Client: The target is a DUF2147 domain-containing protein from Phenylobacterium: MGPLILAAGLALTLQGISAPDYEGIARDSLGAWSFTSGKIEGKGSVKTTSVGTLFDTPTPFNGNPTPVAWATHTVVFDCQAKTATFLSGANYAVGGALINAAQPAPAAPWTDYTSGFRAVAAEVCAMPQP

The starting nanobody, numbered sequentially like the target, is: DVQLVESGGGLVQAGGSLGLSCAASGTTISIYRVGWYRQAPGKQREMVATSSIDGSTKYADSAKGRFTISRDNAKNTVYLQMNSLKPEDTAVYYCNYIFLGAEPPFKEYWGQGTQVTVSS

Co-folded model of the target and the binder:
């Protein structure tokens, strides 16, 4: 039990959100970070999976008056270049109601993002290919 | 492109006050979650205070009642007013901005840090 990562589903249940496929692996100043560890796709050094952020305090985003409790993004990780491309995403309120879709973003280095995201990137890229 | 410059650190006697500033360039702070963190020698960096886009604030227990975070969007600057300083407040203080704009989120910027030393 020591270093085992708790499933994000348990942490998300405390905020009334059901996301059982997400495995929580890190925390930073925004909250808890997770990814769909059973649903990693890709070839070679390029891997795609969904990343989730459970905010410790539900947080408003620019142009979004309803605070976000849970945010997900489908992310393409280039494990050699250490870049990430955000393809799609969704923002959810406390209780799990969908607020809106998140915008995609072009490739950027992992170092542009918070420590929680960087931990997910490292973990995704350490996992073996199927 | 985005630059953060802290100022206001220095040496102060216990019980005294100090005001820190973090001026941003290359962006506007109105679309960021902003915060102050500190790192004492041999310790991990810890949150001191944060301010969300909507103006709500959060403080570490060690800072409540003594420290105040504020922002001035017109001056593009974040402040930390520190009162009733104690020797255990001695640390390098960093400002932190996390982008919460339209693009996928959580780009993070740190200042270079400013030293605060509280003598007994």
């Amino acid at each position: 039990m020591g270093p085992l990562i708790l499933a994000a589903g348990l942490a998300l249940t405390l905020q009334g959100i059901s996301a059982p496929d997400y495995e929580g692996i890190a925390r930073d100043s925004l909250g808890a970070w997770s990814f769909t560890s059973g649903k990693i796709e890709g070839k070679g050094s390029v891997k795609t999976t969904s990343v989730g952020t459970l905010f410790d305090t539900p947080t408003p985003f620019n142009g979004n008056p309803t605070p976000v409790a849970w945010a997900t993004h489908t992310v393409v990780f280039d494990c050699q270049a250490k870049t990430a491309t955000f393809l799609s995403g969704a923002n959810y309120a406390v209780g799990g109601a969908l607020i809106n879709a998140a915008q995609p973003a072009p490739a950027a280095p992992w170092t542009d993002y918070t420590s929680g995201f960087r931990a997910v990137a490292a973990e995704v890229c350490a996992m073996p290919q199927p | 492109d985005v630059q953060l410059v802290e100022s206001g650190g220095g040496l102060v006697q216990a019980g005294g006050s100090l005001g820190l500033s973090c001026a941003a360039s290359g962006t506007t702070i109105s679309i960021y979650r902003v915060g102050w963190y500190r790192q004492a020698p041999g310790k991990q960096r810890e949150m001191v205070a944060t301010s969300s886009i909507d103006g709500s604030t959060k403080y570490a227990d060690s800072a409540k009642g003594r420290f105040t975070i504020s922002r001035d969007n017109a001056k593009n600057t974040v402040y930390l007013q520190m009162n009733s300083l104690k020797p255990e407040d001695t640390a390098v203080y960093y400002c932190n901005y996390i982008f919460l704009g339209a693009e996928p989120p959580f780009k993070e910027y740190w200042g270079q840090g400013t030293q605060v030393t509280v003598s007994s």

Consultant: All structures and binding outcomes here are computed predictions, not measurements.

Client: What does R33Y+E108D do to the nanobody?

Consultant: Predicted binding is reduced. In the parent sequence, CDR1 Arg33 hydrogen-bonds to the backbone of target Ser29, and CDR3 Glu108 forms a salt bridge with target Arg118. The shorter aspartate may not reach as well, but the variant cannot be placed reliably, and either substitution could be responsible.

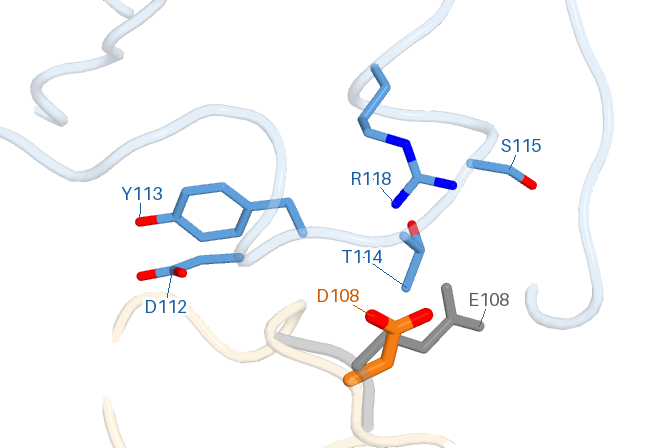
E108D is shown near target Asp112, Thr114 and Arg118, with the old side chain gray, the new one orange and target residues blue. Each close-up shows one of several predicted models, with close polar atoms joined by dashes; the description keeps to bonds found in a majority of the models.

Client: What about P104G+K107F?

Consultant: It is expected to hurt badly, so the parent sequence stays. Binder Pro104 rests against target His73, while binder Lys107 pairs with target Asp112. Glycine may loosen the loop, and phenylalanine cannot supply the positive charge.

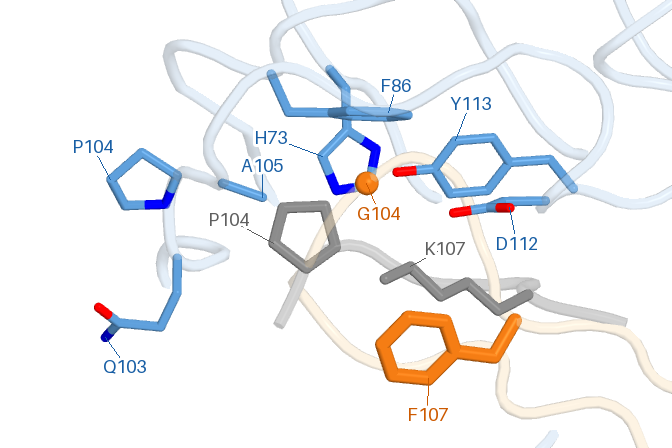
P104G+K107F is overlaid on the parent's pose near target His73, Asp112 and Tyr113.

Client: And P104I+K107R, at the same positions?

Consultant: Predicted binding is improved, and this becomes the parent sequence. Arg107 keeps the salt bridge to target Asp112 and adds a hydrogen bond to target Tyr113, while Ile104 only grazes target Ala105. Binder Phe106 gains contact with target His73 and Phe86, and binder Leu100 with target Leu30. Arginine's extra hydrogen-bond donors and a resettled loop are both plausible causes.

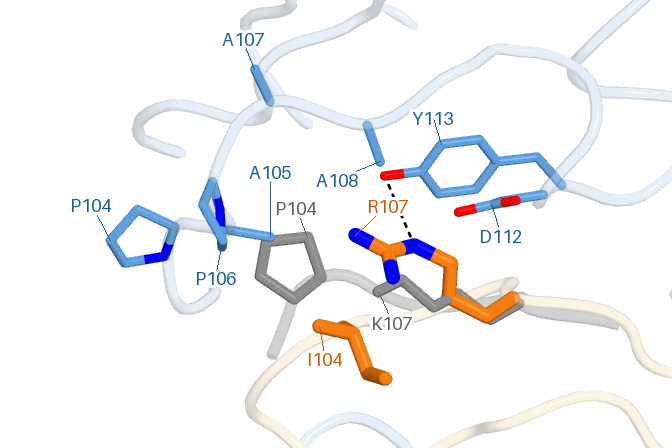
P104I+K107R appears with target Ala105, Asp112 and Tyr113.

Client: How does I98V+F106G fare on that background?

Consultant: Predicted binding is greatly reduced. Binder Phe106 sits in a largely aromatic pocket formed by target Leu30, Trp33, Thr53, His73 and Phe86, and binder Ile98 lies against target Leu30 and Thr114. Both substitutions remove hydrophobic bulk, and glycine would presumably leave the pocket empty.

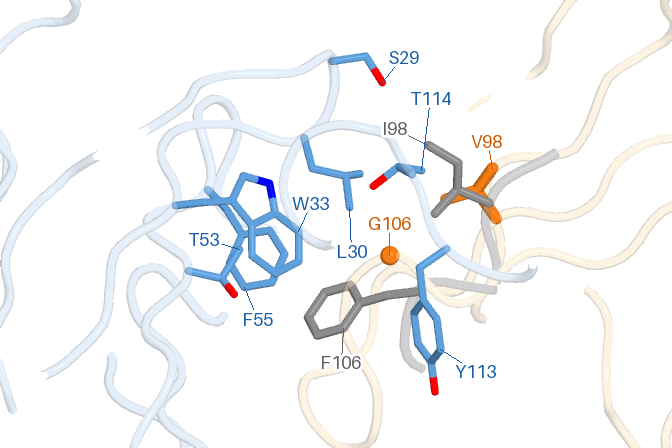
I98V+F106G is shown among target Leu30, Trp33, Thr53 and Thr114.

Client: What happens with L100R+A102G?

Consultant: This pair is expected to hurt severely. Binder Leu100 nestles against target Leu30, Phe55 and Phe61, an oily patch that probably suits a charged arginine poorly. Binder Ala102 only brushes target Gln103, though glycine there could add flexibility.

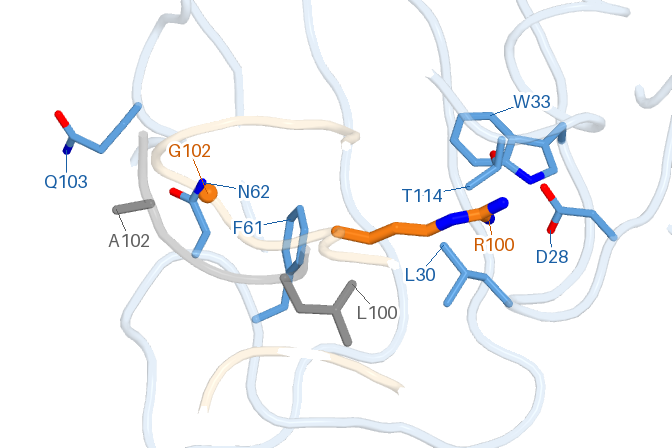
L100R+A102G is laid onto the parent's pose beside target Leu30, Phe61 and Gln103.

Client: And S52Y+F106M?

Consultant: Predicted binding falls sharply. Methionine is hydrophobic but lacks the flat ring that Phe106 offers the pocket. In CDR2, Ser52 lies at the edge of contact with target Thr59, where tyrosine might be crowded.

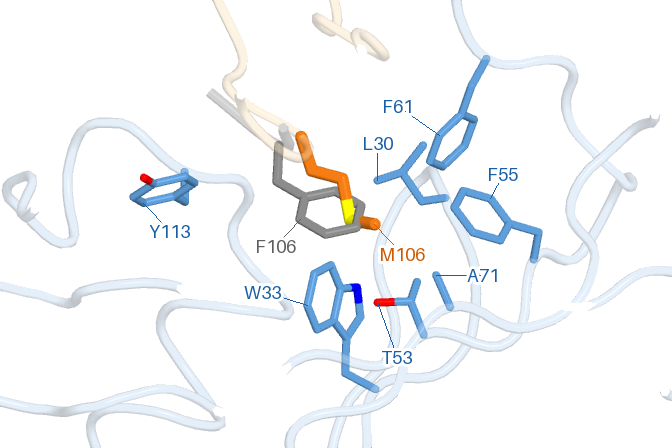
F106M appears with target Leu30, Trp33, Thr53 and Phe55.

Client: What is the outcome for F106Q+E108F?

Consultant: A large reduction in predicted binding. The variant puts a polar amide where the binder's ring sits and removes the charge that pairs with target Arg118. Either mismatch could account for it.

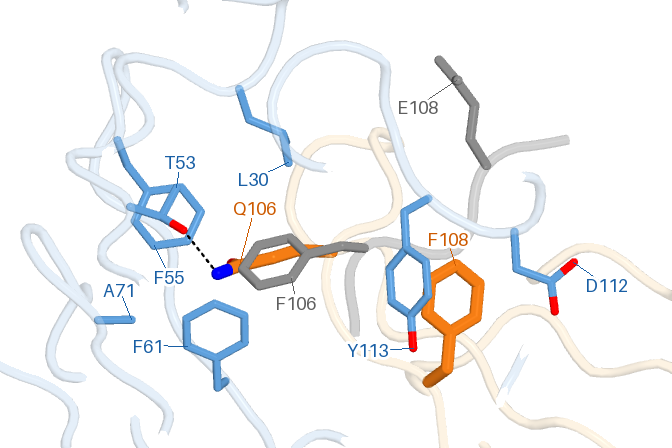
F106Q+E108F is shown near target Leu30, Phe55, Asp112 and Tyr113.

Client: How about L100R+P105M?

Consultant: It is expected to hurt greatly. Binder Pro105 leans on target Phe86 and may hold the loop in shape just before Phe106. Since arginine again replaces Leu100, the cost of losing the proline cannot be separated out.

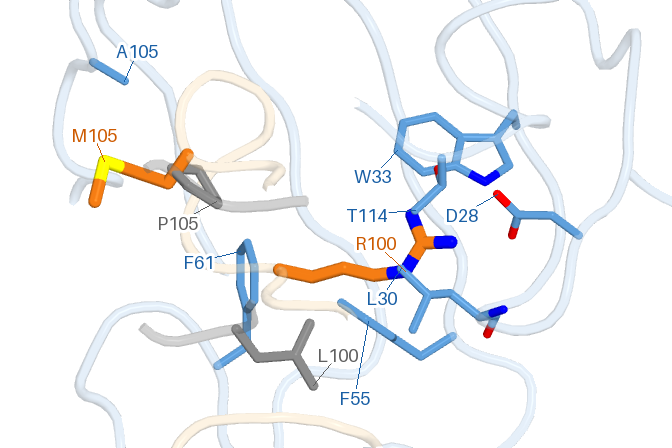
L100R+P105M is superimposed on the parent's pose near target Leu30, Phe55, Phe61 and Ala105.

Client: What does P105E+F106Y do?

Consultant: Predicted binding is strongly reduced. Tyrosine keeps the ring but brings a hydroxyl that the pocket may not accommodate, while glutamate puts a charge where proline meets target Phe86. With no dependable model of the bound variant, both explanations are inferences.

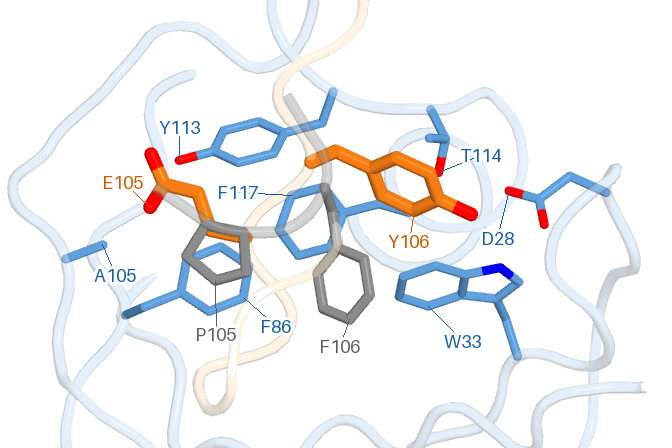
P105E+F106Y is overlaid on the parent's pose beside target Trp33, Phe86 and Thr114.

Client: And G101N+F106W?

Consultant: This variant is expected to hurt a great deal. Tryptophan may be too large for the space around binder Phe106. Binder Gly101 has only slight contact with target Asn62, but may permit a turn that other residues make less easily.

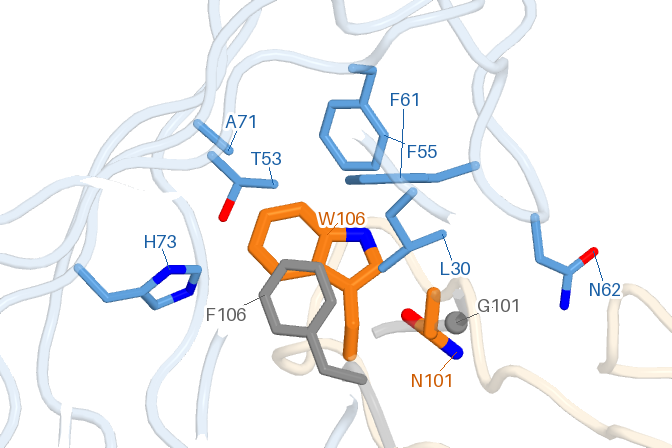
G101N+F106W appears among target Leu30, Phe61, Asn62 and His73.

Client: What about S52H+L100G?

Consultant: Predicted binding drops steeply. Glycine could still make Leu100's backbone hydrogen bond with target Asn62, but has no side chain to cover target Leu30, Phe55 and Phe61. That suggests the packing matters, although histidine near target Thr59 may also contribute.

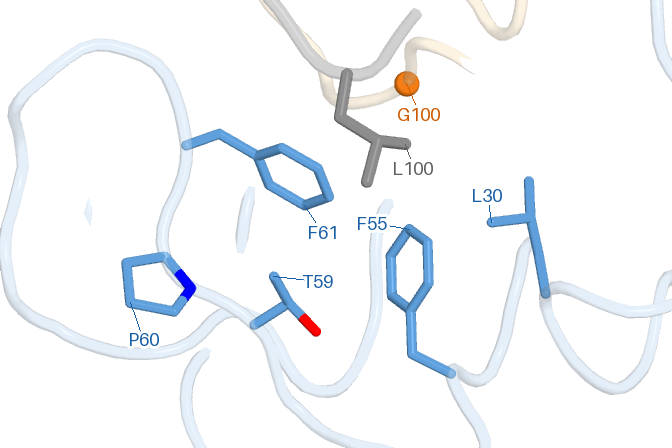
L100G is shown with target Leu30, Phe55 and Phe61.

Client: How does I29V+I104Y fare?

Consultant: It is expected to help, and both substitutions enter the parent sequence. Where Ile104 only skims target Ala105, Tyr104 lies against target Ala105 and Pro106; aromatic rings often stack well on proline. Binder Ile31 and Leu100 also gain backbone hydrogen bonds to target Asn62. Binder position 29 makes no steady contact before or after, so tyrosine is the likelier cause, though valine could act indirectly through CDR1.

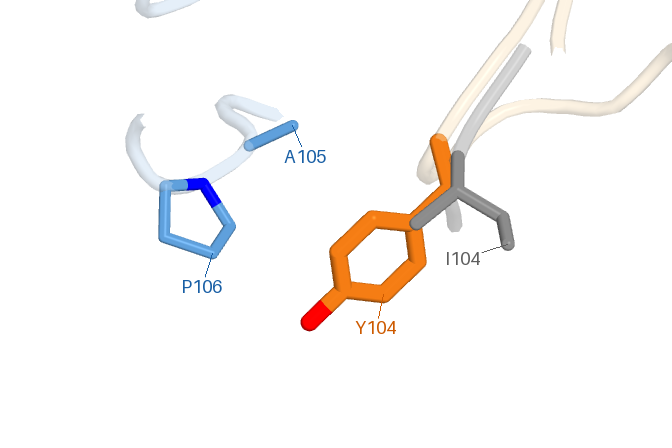
I104Y appears beside target Ala105 and Pro106.

Client: What follows from F106Y+R107H?

Consultant: Predicted binding is much reduced. Tyrosine again brings a hydroxyl to the pocket position. Histidine, shorter than arginine and mostly neutral, is unlikely to preserve both the salt bridge to target Asp112 and the hydrogen bond to target Tyr113.

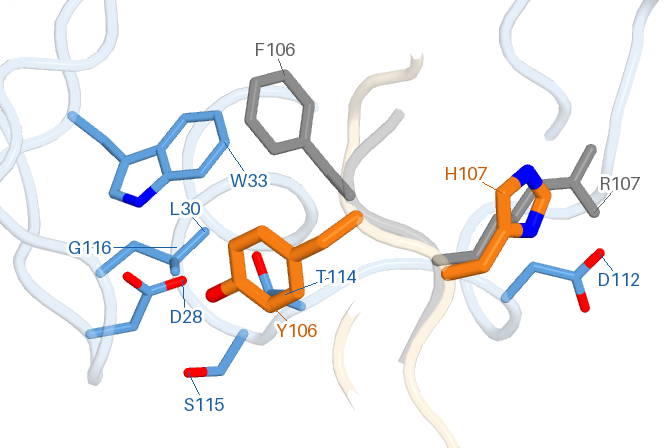
F106Y+R107H is laid onto the parent's pose near target Leu30, Trp33 and Asp112.

Client: And G101Y+R107L?

Consultant: The pair is expected to hurt markedly. Leucine cannot make arginine's polar interactions with target Asp112 and Tyr113. Tyrosine also adds considerable bulk where binder Gly101 passes close to target Phe61 and Asn62, possibly distorting the loop.

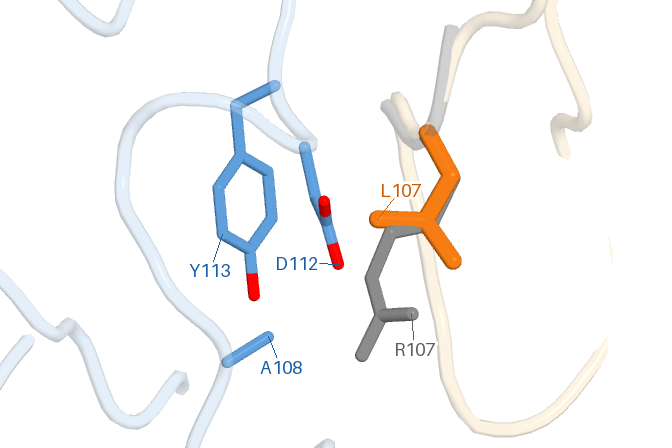
R107L is shown with target Ala108, Asp112 and Tyr113.

Client: What happens with R33N+P105A?

Consultant: There is a large loss of predicted binding. Binder Arg33 lies along target Ser29 and Leu30 and hydrogen-bonds to the serine's backbone, which asparagine may be too short to do. Alanine gives up the rigid proline ring next to target Phe86.

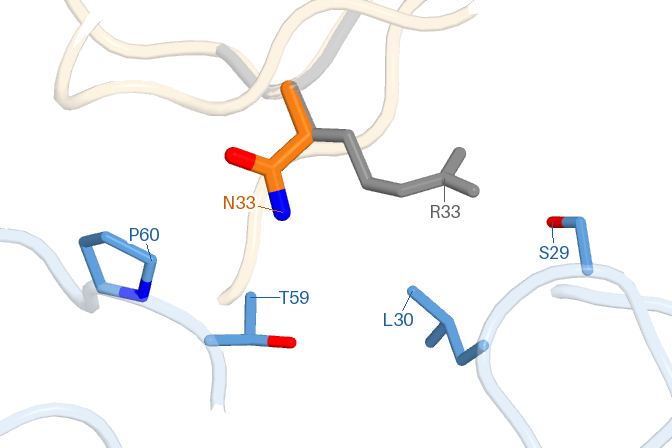
R33N is overlaid on the parent's pose near target Ser29, Leu30, Thr59 and Pro60.

Client: How about I98F+R107Y?

Consultant: Predicted binding is heavily reduced. Phenylalanine may crowd the spot where binder Ile98 meets target Leu30 and Thr114. Tyrosine can hydrogen-bond, but offers no positive charge to target Asp112.

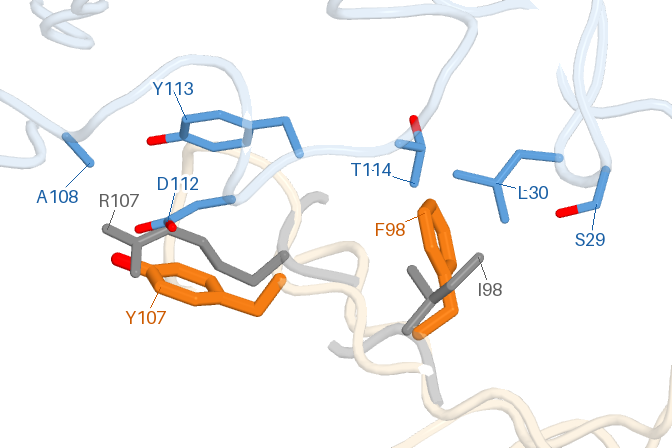
I98F+R107Y is superimposed on the parent's pose beside target Leu30, Asp112, Tyr113 and Thr114.

Client: What does G101M+A102K do?

Consultant: It is expected to hurt substantially. In the current parent sequence, Ala102 shares a backbone hydrogen bond with target Gln103, and Gly101 lightly touches target Phe61 and Asn62. Long side chains might disrupt that close approach, but these contacts alone do not explain so large a loss.

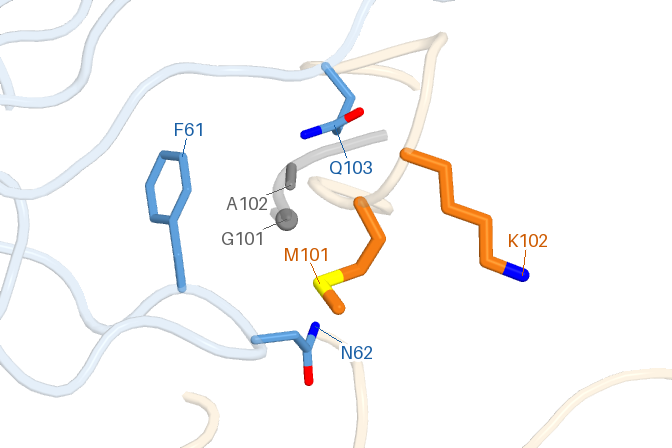
G101M+A102K is laid onto the parent's pose near target Phe61, Asn62 and Gln103.

Client: And K58N+E103Q?

Consultant: Predicted binding is improved, and both substitutions are kept. Binder Glu103 has no lasting contact, whereas the new glutamine rests against the target's own Gln103 and hydrogen-bonds to the backbone of target Pro104. An amide can donate a hydrogen bond to a backbone carbonyl, which a charged carboxylate cannot. Binder position 58 merely loses faint contact with target Asp56 and Thr57, so glutamine is the more plausible cause, though no variant isolates it.

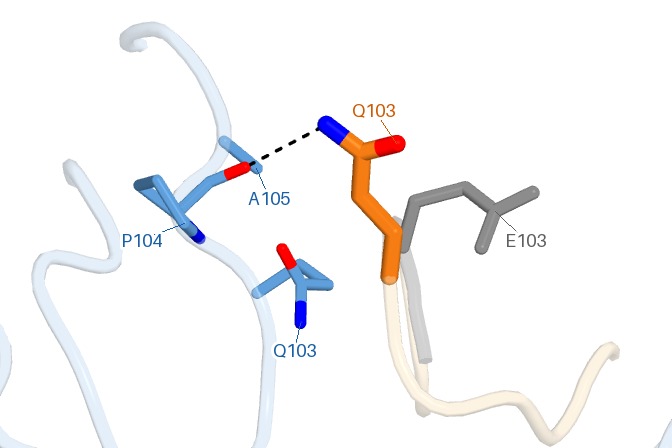
E103Q appears with target Gln103, Pro104 and Ala105.

Client: Which design is best overall?

Consultant: The one carrying I29V+K58N+E103Q+P104Y+K107R. Its predicted binding is greatly improved over the start, and its interface is modelled with confidence. Its sequence is: DVQLVESGGGLVQAGGSLGLSCAASGTTVSIYRVGWYRQAPGKQREMVATSSIDGSTNYADSAKGRFTISRDNAKNTVYLQMNSLKPEDTAVYYCNYIFLGAQYPFREYWGQGTQVTVSS

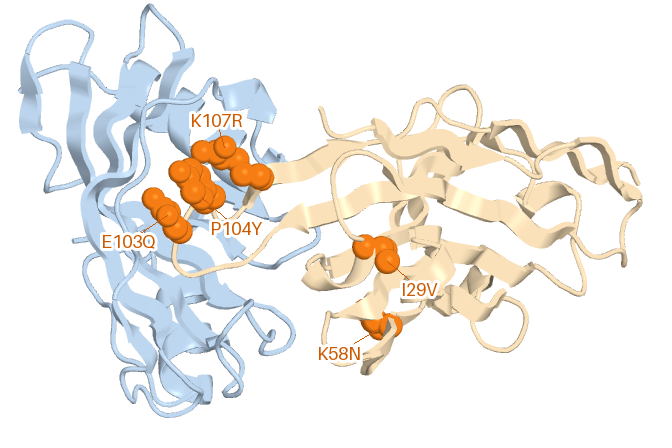
The final complex is shown with the target pale blue, the binder pale orange and side chains that differ from the start as orange spheres.

Client: So what does this target want from a binder?

Consultant: The predictions favor a hydrophobic CDR3 core: Phe106 in the pocket lined by target Trp33, His73 and Phe86, with aliphatic Ile98 and Leu100 against target Leu30, and Pro105 beside the pocket. Backbone hydrogen bonds to target Asn62, Gln103, Asp112 and Thr114 hold the loop in place.

Around that core, they favor long polar side chains on the binder: Arg33 for target Ser29, Glu108 for target Arg118, and Arg107 for target Asp112 and Tyr113, although the final model retains Arg107's packing and hydrogen bond without its salt bridge. The room for gains appears to lie at the edge of the site, with an amide at binder position 103 and an aromatic ring at 104.

They disfavor replacing binder Phe106, even with another aromatic, putting charge or glycine at 100, losing the positive charge at 107, removing Pro105, or enlarging Gly101. Because every substitution comes paired with another, these preferences are firmest where several variants agree, above all at Phe106.